# A minibinder against hydrogenase maturation factor HypA

The target is hydrogenase maturation factor HypA from Corynebacterium.

Target sequence: MHELSLLNGVVSKVDEVAQGRSVRAVGLIVGKRSGVLVDALEASWPIAQAGTVCDGASLDIEEVEATVWCPTCDSEQEIDEYFALTCPVCGTPTADLRRGQEFSLAWIDVE

Starting binder: QRERENLSRLQLEISFKLMLRIYKKEIRYYKERGSELAELLYEAMEEFFEENKEELSESIFEKFEEFVEFYEKLN

Modelled complex:
């Protein structure tokens, strides 16, 4: 995944939402099974923000654990973000991912 | 001043594109191994699309159709 491309989209949306106000910080939510590398987002942010409404703004990333719904246990279970599409309690195969796939703009801090 | 934003449409479209990429990779992985998870993943993606399609753009509809064709070619 090209994280700079994702951040260019985020900056564009922040520009729309900020409506001319100065942006001091941008908050993202990133799921551990989103396919997005947090380190790559952080490395790309200086390039993405330069000369935009986000120039000088900090980037705050909240990571979200991956969870599945287990129909056998009738409960939500945290899983390893790699290849663990099974309930860690009972072993039931499940692809019902309830958390961990997020990539979203959660908030902006404006002046 | 921190403002929380409800950006559901943008967030939904970005998430949908990311999910499509990951689901295709995982479906291929499980299909090669004869696992029922390939079908379960396909069904989960289909359900996600159906639940949200009224909020998705035409370009996302096209990407979902490509995903359906991808799955059909694996079978």
């Amino acid at each position: 995944m090209h994280e700079l491309s994702l951040l260019n989209g985020v900056v564009s949306k922040v520009d729309e939402v900020a409506q001319g106000r100065s942006v001091r910080a941008v908050g993202l939510i990133v799921g551990k099974r989103s396919g997005v590398l947090v380190d790559a987002l952080e490395a790309s942010w200086p390039i993405a923000q330069a000369g935009t409404v986000c120039d000088g703004a900090s980037l705050d990333i909240e990571e979200v654990e991956a969870t599945v719904w287990c129909p056998t246990c009738d409960s939500e279970q945290e899983i390893d973000e790699y290849f663990a599409l099974t309930c860690p309690v009972c072993g039931t195969p499940t692809a019902d991912l309830r958390r961990g796939q997020e990539f979203s703009l959660a908030w902006i801090d404006v002046e | 001043q921190r403002e929380r934003e409800n950006l559901s449409r943008l967030q939904l479209e970005i998430s949908f594109k990311l999910m499509l990429r990951i689901y295709k990779k995982e479906i291929r992985y499980y299909k090669e191994r004869g696992s029922e998870l390939a079908e379960l993943l396909y069904e989960a993606m289909e359900e996600f699309f159906e639940e949200n399609k009224e909020e998705l753009s035409e370009s996302i509809f096209e990407k979902f159709e490509e995903f359906v064709e991808f799955y059909e070619k694996l079978n």

Every structure and binding outcome described here comes from computational prediction, not from measurement.

## The inner faces of the binder's helices

The first step swaps Ser15 to Val in the binder's first helix, and the binder ends up with far worse predicted binding than the template, the best design so far. Ser15 only grazes the target's Gln101 and Phe103, and the variant cannot be placed reliably. So faint a contact does not explain the loss, though room may be limited here.

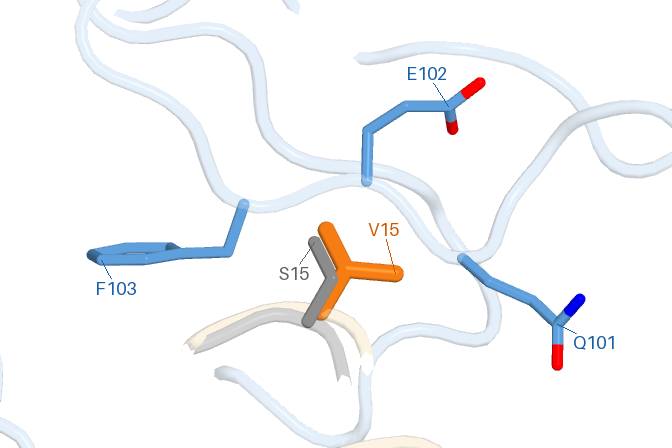
Ser15 to Val, laid onto the earlier pose near the target's Gln101 and Phe103, with the old side chain gray, the new one orange and target residues blue. In every panel, a dashed line is a polar contact in that particular model; the text counts only contacts that most of the models share.

If Leu41 in the second helix were swapped to Glu, binding would probably be severely compromised. The leucine rests against the target's Leu85 and Ala95, while the variant has no dependable pose. A carboxylate is presumably costly to bury in this nonpolar patch.

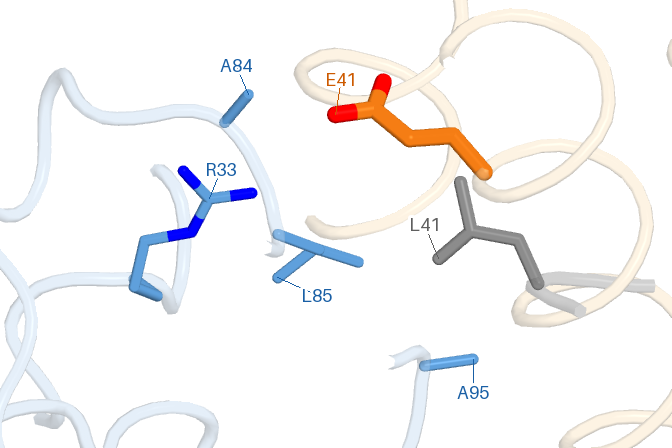
Leu41 to Glu, with the target's Arg33, Ala84, Leu85 and Ala95.

## Along the target's strand

Predicted binding under Glu5 to Ile is greatly improved. In the loop after the binder's short strand, Glu5 touches the target's Val17 and makes a backbone hydrogen bond with its Ala106. Isoleucine keeps both and adds packing against the target's Leu105, Ala106 and Trp107. Filling this hydrophobic site appears to outweigh the contacts lost by the binder's Arg4, Leu7 and Leu10. This design becomes the template.

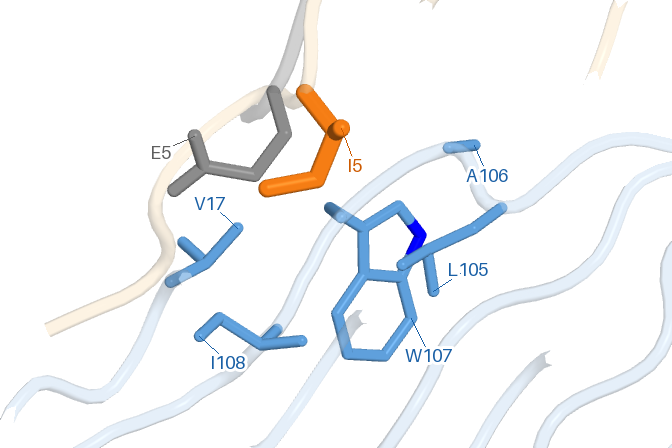
Glu5 to Ile, with the target's Val17 and Leu105 through Ile108.

As for Gln11 to Lys, in the first helix, the binder is expected to bind worse. Gln11 lies against the target's Ser104 and hydrogen-bonds to the backbone of its Leu105. Lysine loses that bond and only brushes Ser104, apparently offering little in exchange. The pose shifts, and the binder's Gln1 and Arg2 lose their hold on the target's strand as Glu3 and Arg4 gain contacts.

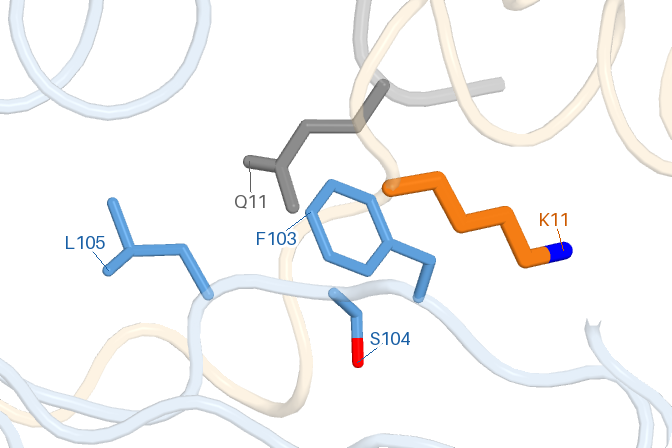
Gln11 to Lys, with the target's Phe103, Ser104 and Leu105.

If Gln11 became Met instead, binding would probably suffer too. Methionine meets the target's Val10, Ser104 and Leu105, but this flexible chain seems not to repay the lost hydrogen bond.

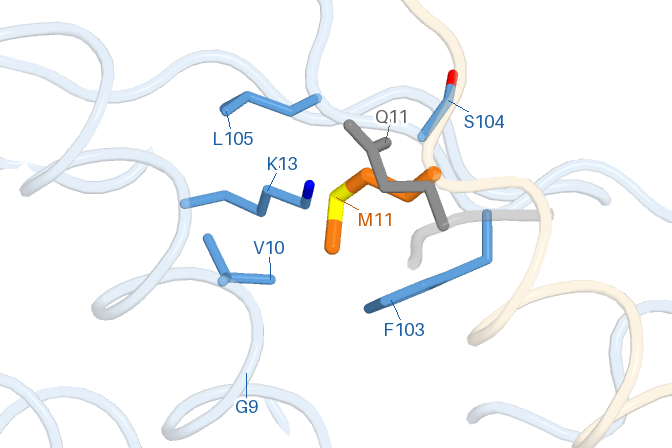
Gln11 to Met, with the target's Val10, Lys13 and Phe103 through Leu105.

## Around the target's Phe83, Leu85 and Pro93

Modelled binding under Tyr30 to Val is badly impaired. Late in the first helix, Tyr30 lies against the target's Phe83 and Leu85 and hydrogen-bonds to the backbone of its Ala84 and Leu85. Valine has neither the reach nor the hydroxyl, which may be why no convincing complex emerges.

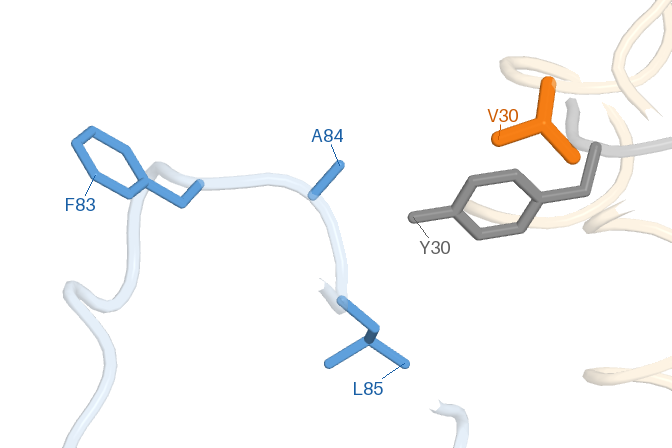
Tyr30 to Val, with the target's Phe83, Ala84 and Leu85.

With Tyr29 to Trp and Leu40 to Ile together, the binder ends up far worse in predicted binding. Tyr29 leans on the target's Phe83, and Leu40 skims its Ala95. The variant's position is uncertain, and either the larger ring or the beta-branched side chain in a helix could be responsible.

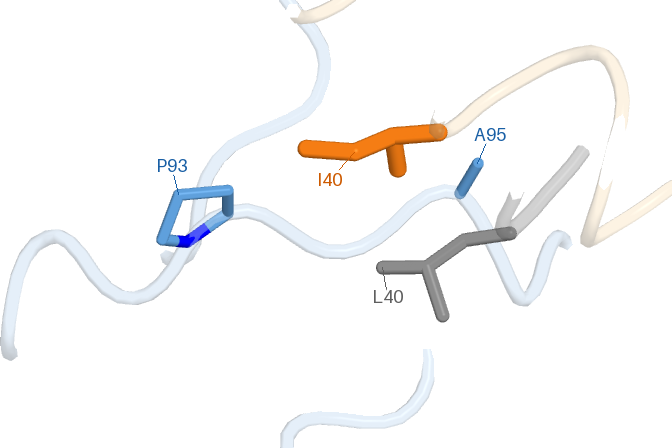
Leu40 to Ile, with the target's Pro93 and Ala95.

If Glu36 in the second helix were swapped to Ile, binding would probably be weakened. Glutamate hardly reaches the target's Pro93, whereas isoleucine settles against it, as does the binder's Leu40. These added contacts do not account for the decline.

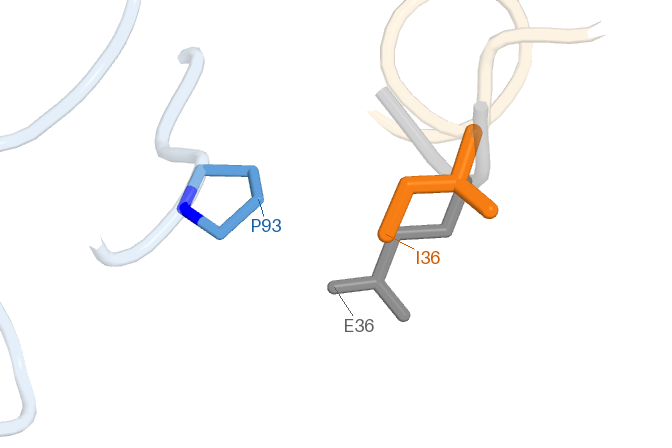
Glu36 to Ile, with the target's Pro93.

## The middle of the first helix

Computed binding under Tyr23 to Phe with Glu26 to Ala is sharply impaired. Tyr23 touches the target's Leu97 and Gln101, hydrogen-bonding to the latter. Glu26 forms a salt bridge with the target's Arg33 and meets its Phe83 through both packing and a bond to the backbone. The swaps remove both polar groups and leave no trustworthy pose, but their shares of the loss cannot be separated.

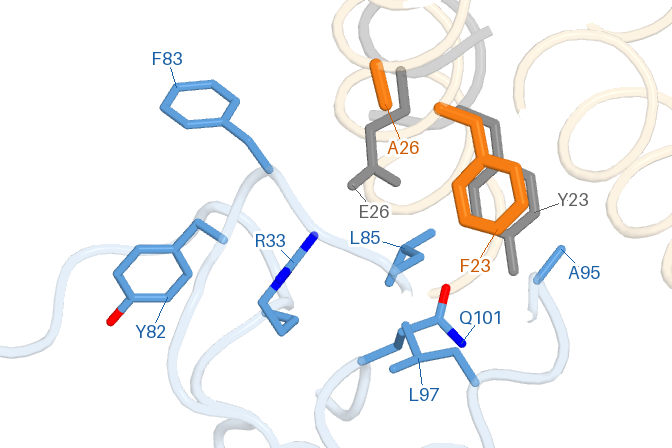
Tyr23 to Phe and Glu26 to Ala, with the target's Arg33, Phe83, Leu97 and Gln101.

As for Arg2 to Leu with Ser15 to Trp, the binder is predicted to bind far worse. Leu2, in the binder's strand, lies against the target's Trp107 as arginine does. Trp15 exchanges a faint contact with the target's Phe103 for a hydrogen bond to the backbone of its Gln101. The contacts leave the loss unexplained, although the earlier valine result casts suspicion on enlarging position 15.

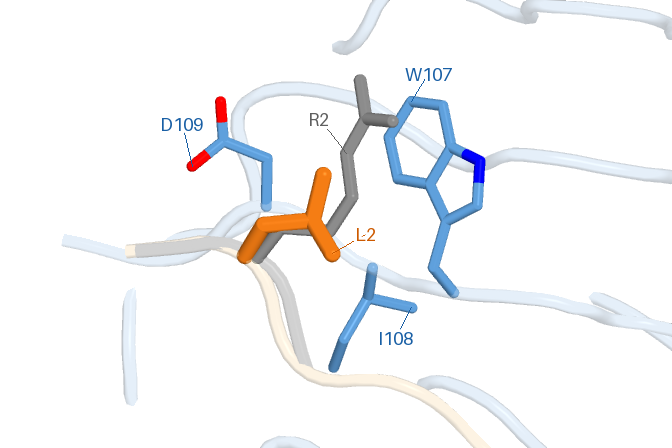
Arg2 to Leu, with the target's Trp107, Ile108 and Asp109.

If Met19 were swapped to Arg and Glu26 to Met, binding would probably be compromised. Arg19 keeps methionine's contact with the target's Gln101. Met26 touches the target's Leu97 but gives up the links to its Arg33 and Phe83. The missing carboxylate is the likelier cause, though this step does not isolate it.

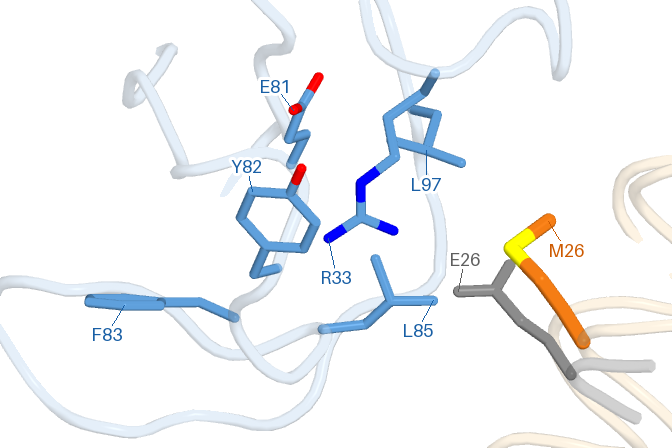
Glu26 to Met, with the target's Arg33, Phe83 and Leu97.

Predicted binding under Ile5 to Val with Tyr23 to Phe is impaired. Val5 retains all of isoleucine's partners, and Phe23 still meets the target's Leu97 and Gln101, but without the hydrogen bond. That missing bond, the smaller side chain at position 5, or both may be to blame.

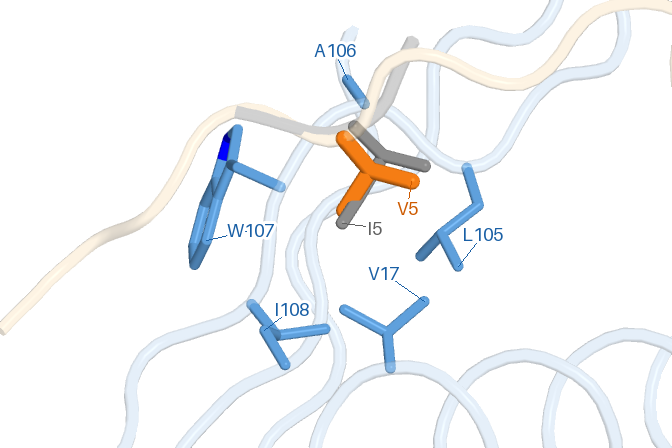
Ile5 to Val, with the target's Val17 and Leu105 through Ile108.

With Met19 to Asp, the binder ends up much worse in modelled binding. Methionine lies along the target's Gln101, and the variant finds no reliable placement. Aspartate is short, charged and poor at forming helices, any of which could matter here.

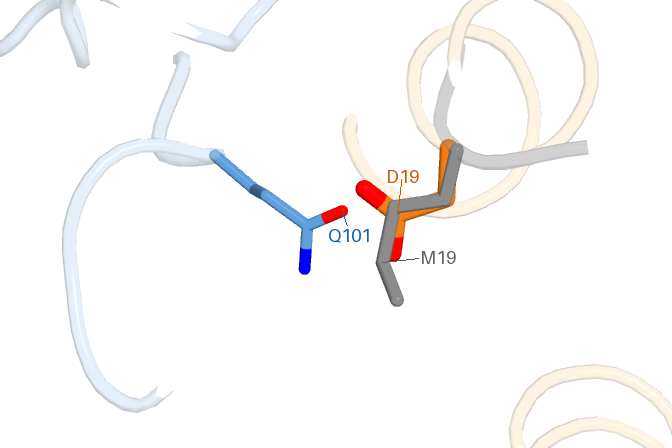
Met19 to Asp, with the target's Gln101.

## The binder's strand and the core of the interface

If Glu3 were swapped to Ile and Met19 to Arg, binding would probably be improved. Ile3 gives up a salt bridge with the target's Arg21, keeps the backbone bond to its Ile108, and nestles against its Ile108 and Val110. Arg19 again meets the target's Gln101, while the binder's Gln11 loses its hydrogen bond to the target's Leu105. A branched hydrophobic residue plausibly suits the paired strands, but neither swap is tested alone. Both pass into the new template.

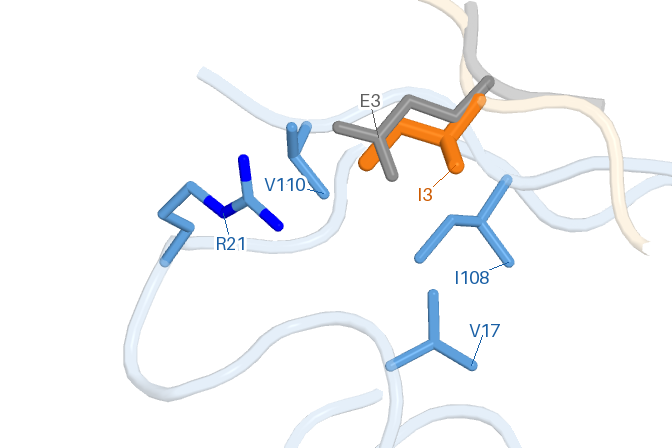
Glu3 to Ile, with the target's Val17, Arg21, Ile108 and Val110.

Expected binding under Leu18 to Glu with Leu37 to Trp is heavily impaired. Leu18 sits against the target's Val36 and Phe103, and Leu37 against its Leu85, Pro93 and Thr94. The variant cannot be positioned with any assurance. Charge at the first site or crowding at the second could be the reason.

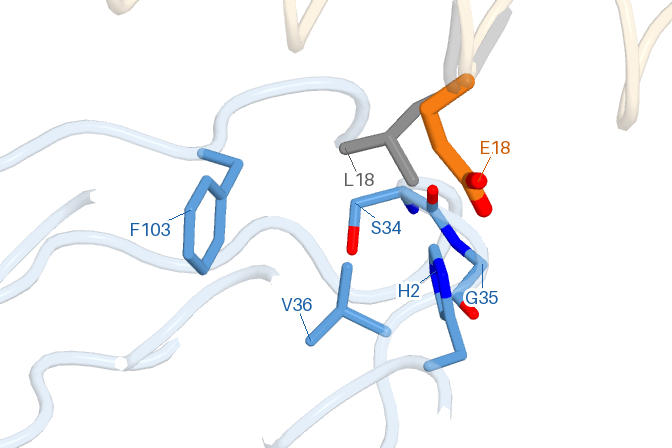
Leu18 to Glu, laid onto the earlier pose near the target's Gly35, Val36 and Phe103.

## Beside the target's Ala95

As for Ala44 to Phe, in the second helix, the binder is predicted to bind far worse. Alanine just reaches the target's Ala95, whereas phenylalanine presses against its Ala95 and Asp96. The binder's Arg19 takes over from Tyr23 in hydrogen-bonding to the target's Gln101, and the binder's Glu36 and Leu37 lose contact with the target's Pro93 and Thr94, respectively. The ring may act as a wedge.

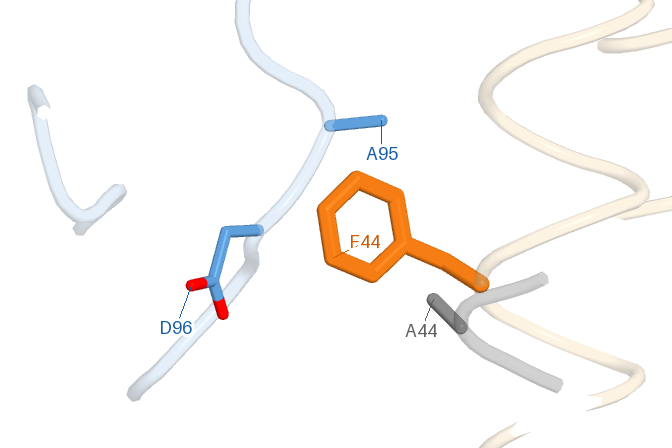
Ala44 to Phe, with the target's Ala95 and Asp96.

If Leu40 were swapped to Gln, binding would probably be about the same. Leucine lightly touches the target's Pro93 and Ala95, while glutamine hydrogen-bonds to the backbone of that alanine. The binder's Leu37 also gains contact there as its Glu36 leaves the proline. The changes seem to balance, and the template keeps Leu40.

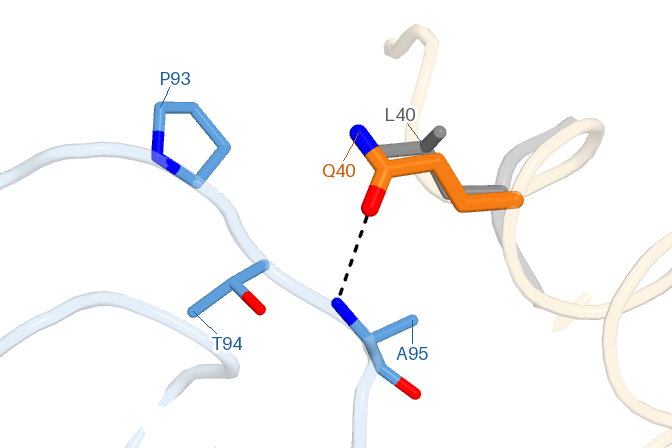
Leu40 to Gln, with the target's Pro93, Thr94 and Ala95.

## Around the target's Phe103

Computed binding under Leu18 to Ile is greatly impaired. Isoleucine stays against the target's Phe103 but trades its Val36 for its Ser34. New hydrogen bonds from the binder's Gln11 and Arg19 do not make up the loss. Since the two side chains are isomers, shape appears to matter here as well as hydrophobicity.

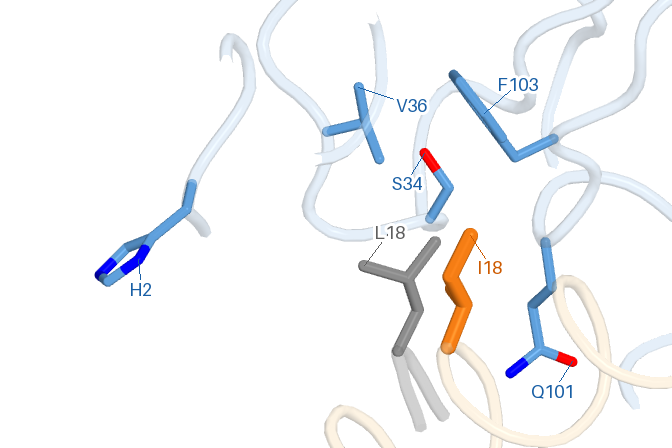
Leu18 to Ile, with the target's Ser34, Val36 and Phe103.

With Gln11 to Phe, the binder ends up with better predicted binding. In this template, glutamine only rests against the target's Ser104. Phenylalanine spreads across the target's Val10, Lys13, Phe103, Ser104 and Leu105, bridging its helix and strand. A broad, rigid ring probably fills this space better than lysine or methionine, although those were tried while Gln11 still had a hydrogen bond to lose. The swap is kept.

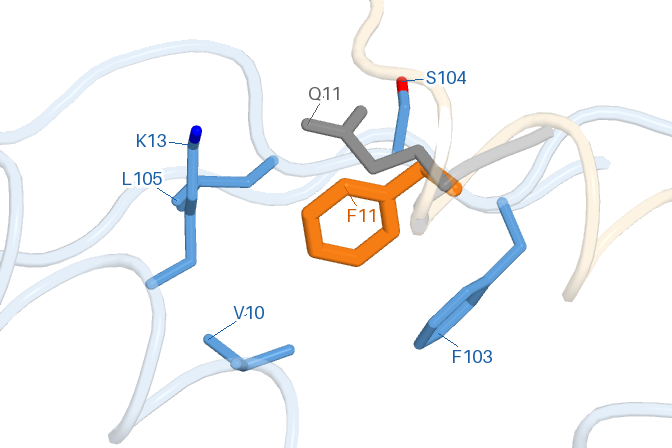
Gln11 to Phe, with the target's Val10, Lys13 and Phe103 through Leu105.

## What the target asks of a binder

The best design carries Glu3 to Ile, Glu5 to Ile, Gln11 to Phe and Met19 to Arg. It is predicted to bind far better than the starting binder, with a confidently modelled interface.

Final binder: QRIRINLSRLFLEISFKLRLRIYKKEIRYYKERGSELAELLYEAMEEFFEENKEELSESIFEKFEEFVEFYEKLN

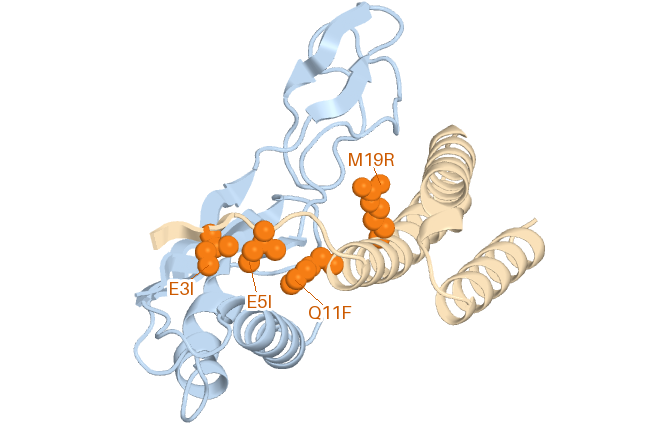
The final complex, with the target pale blue, the binder pale orange and the side chains that differ from the start as orange spheres.

The predictions favor a binder whose positions 1, 3 and 5 pair through their backbone with the target's strand from Ala106 to Val110, reinforced by hydrophobic side chains. Ile5 and Phe11 have the most direct support, while Ile3 and Arg19 are supported only as a pair.

Along the helices, they favor leucine at position 18 against the target's Val36 and Phe103, and Tyr30 and Leu41 against its Leu85. On evidence from paired swaps, the binder's Leu37 is also worth keeping, as are Tyr23 for its hydrogen bond to the target's Gln101 and Glu26 for its salt bridge to the target's Arg33. Binder position 40 accepts either leucine or glutamine.

The predictions disfavor acidic side chains at binder positions 19 and 41, larger ones at 15 and 44, lysine or methionine at 11, and isoleucine at 18 or 36. Added hydrophobic contact seems to help only where its shape fits the target and the neighboring contacts can accommodate it.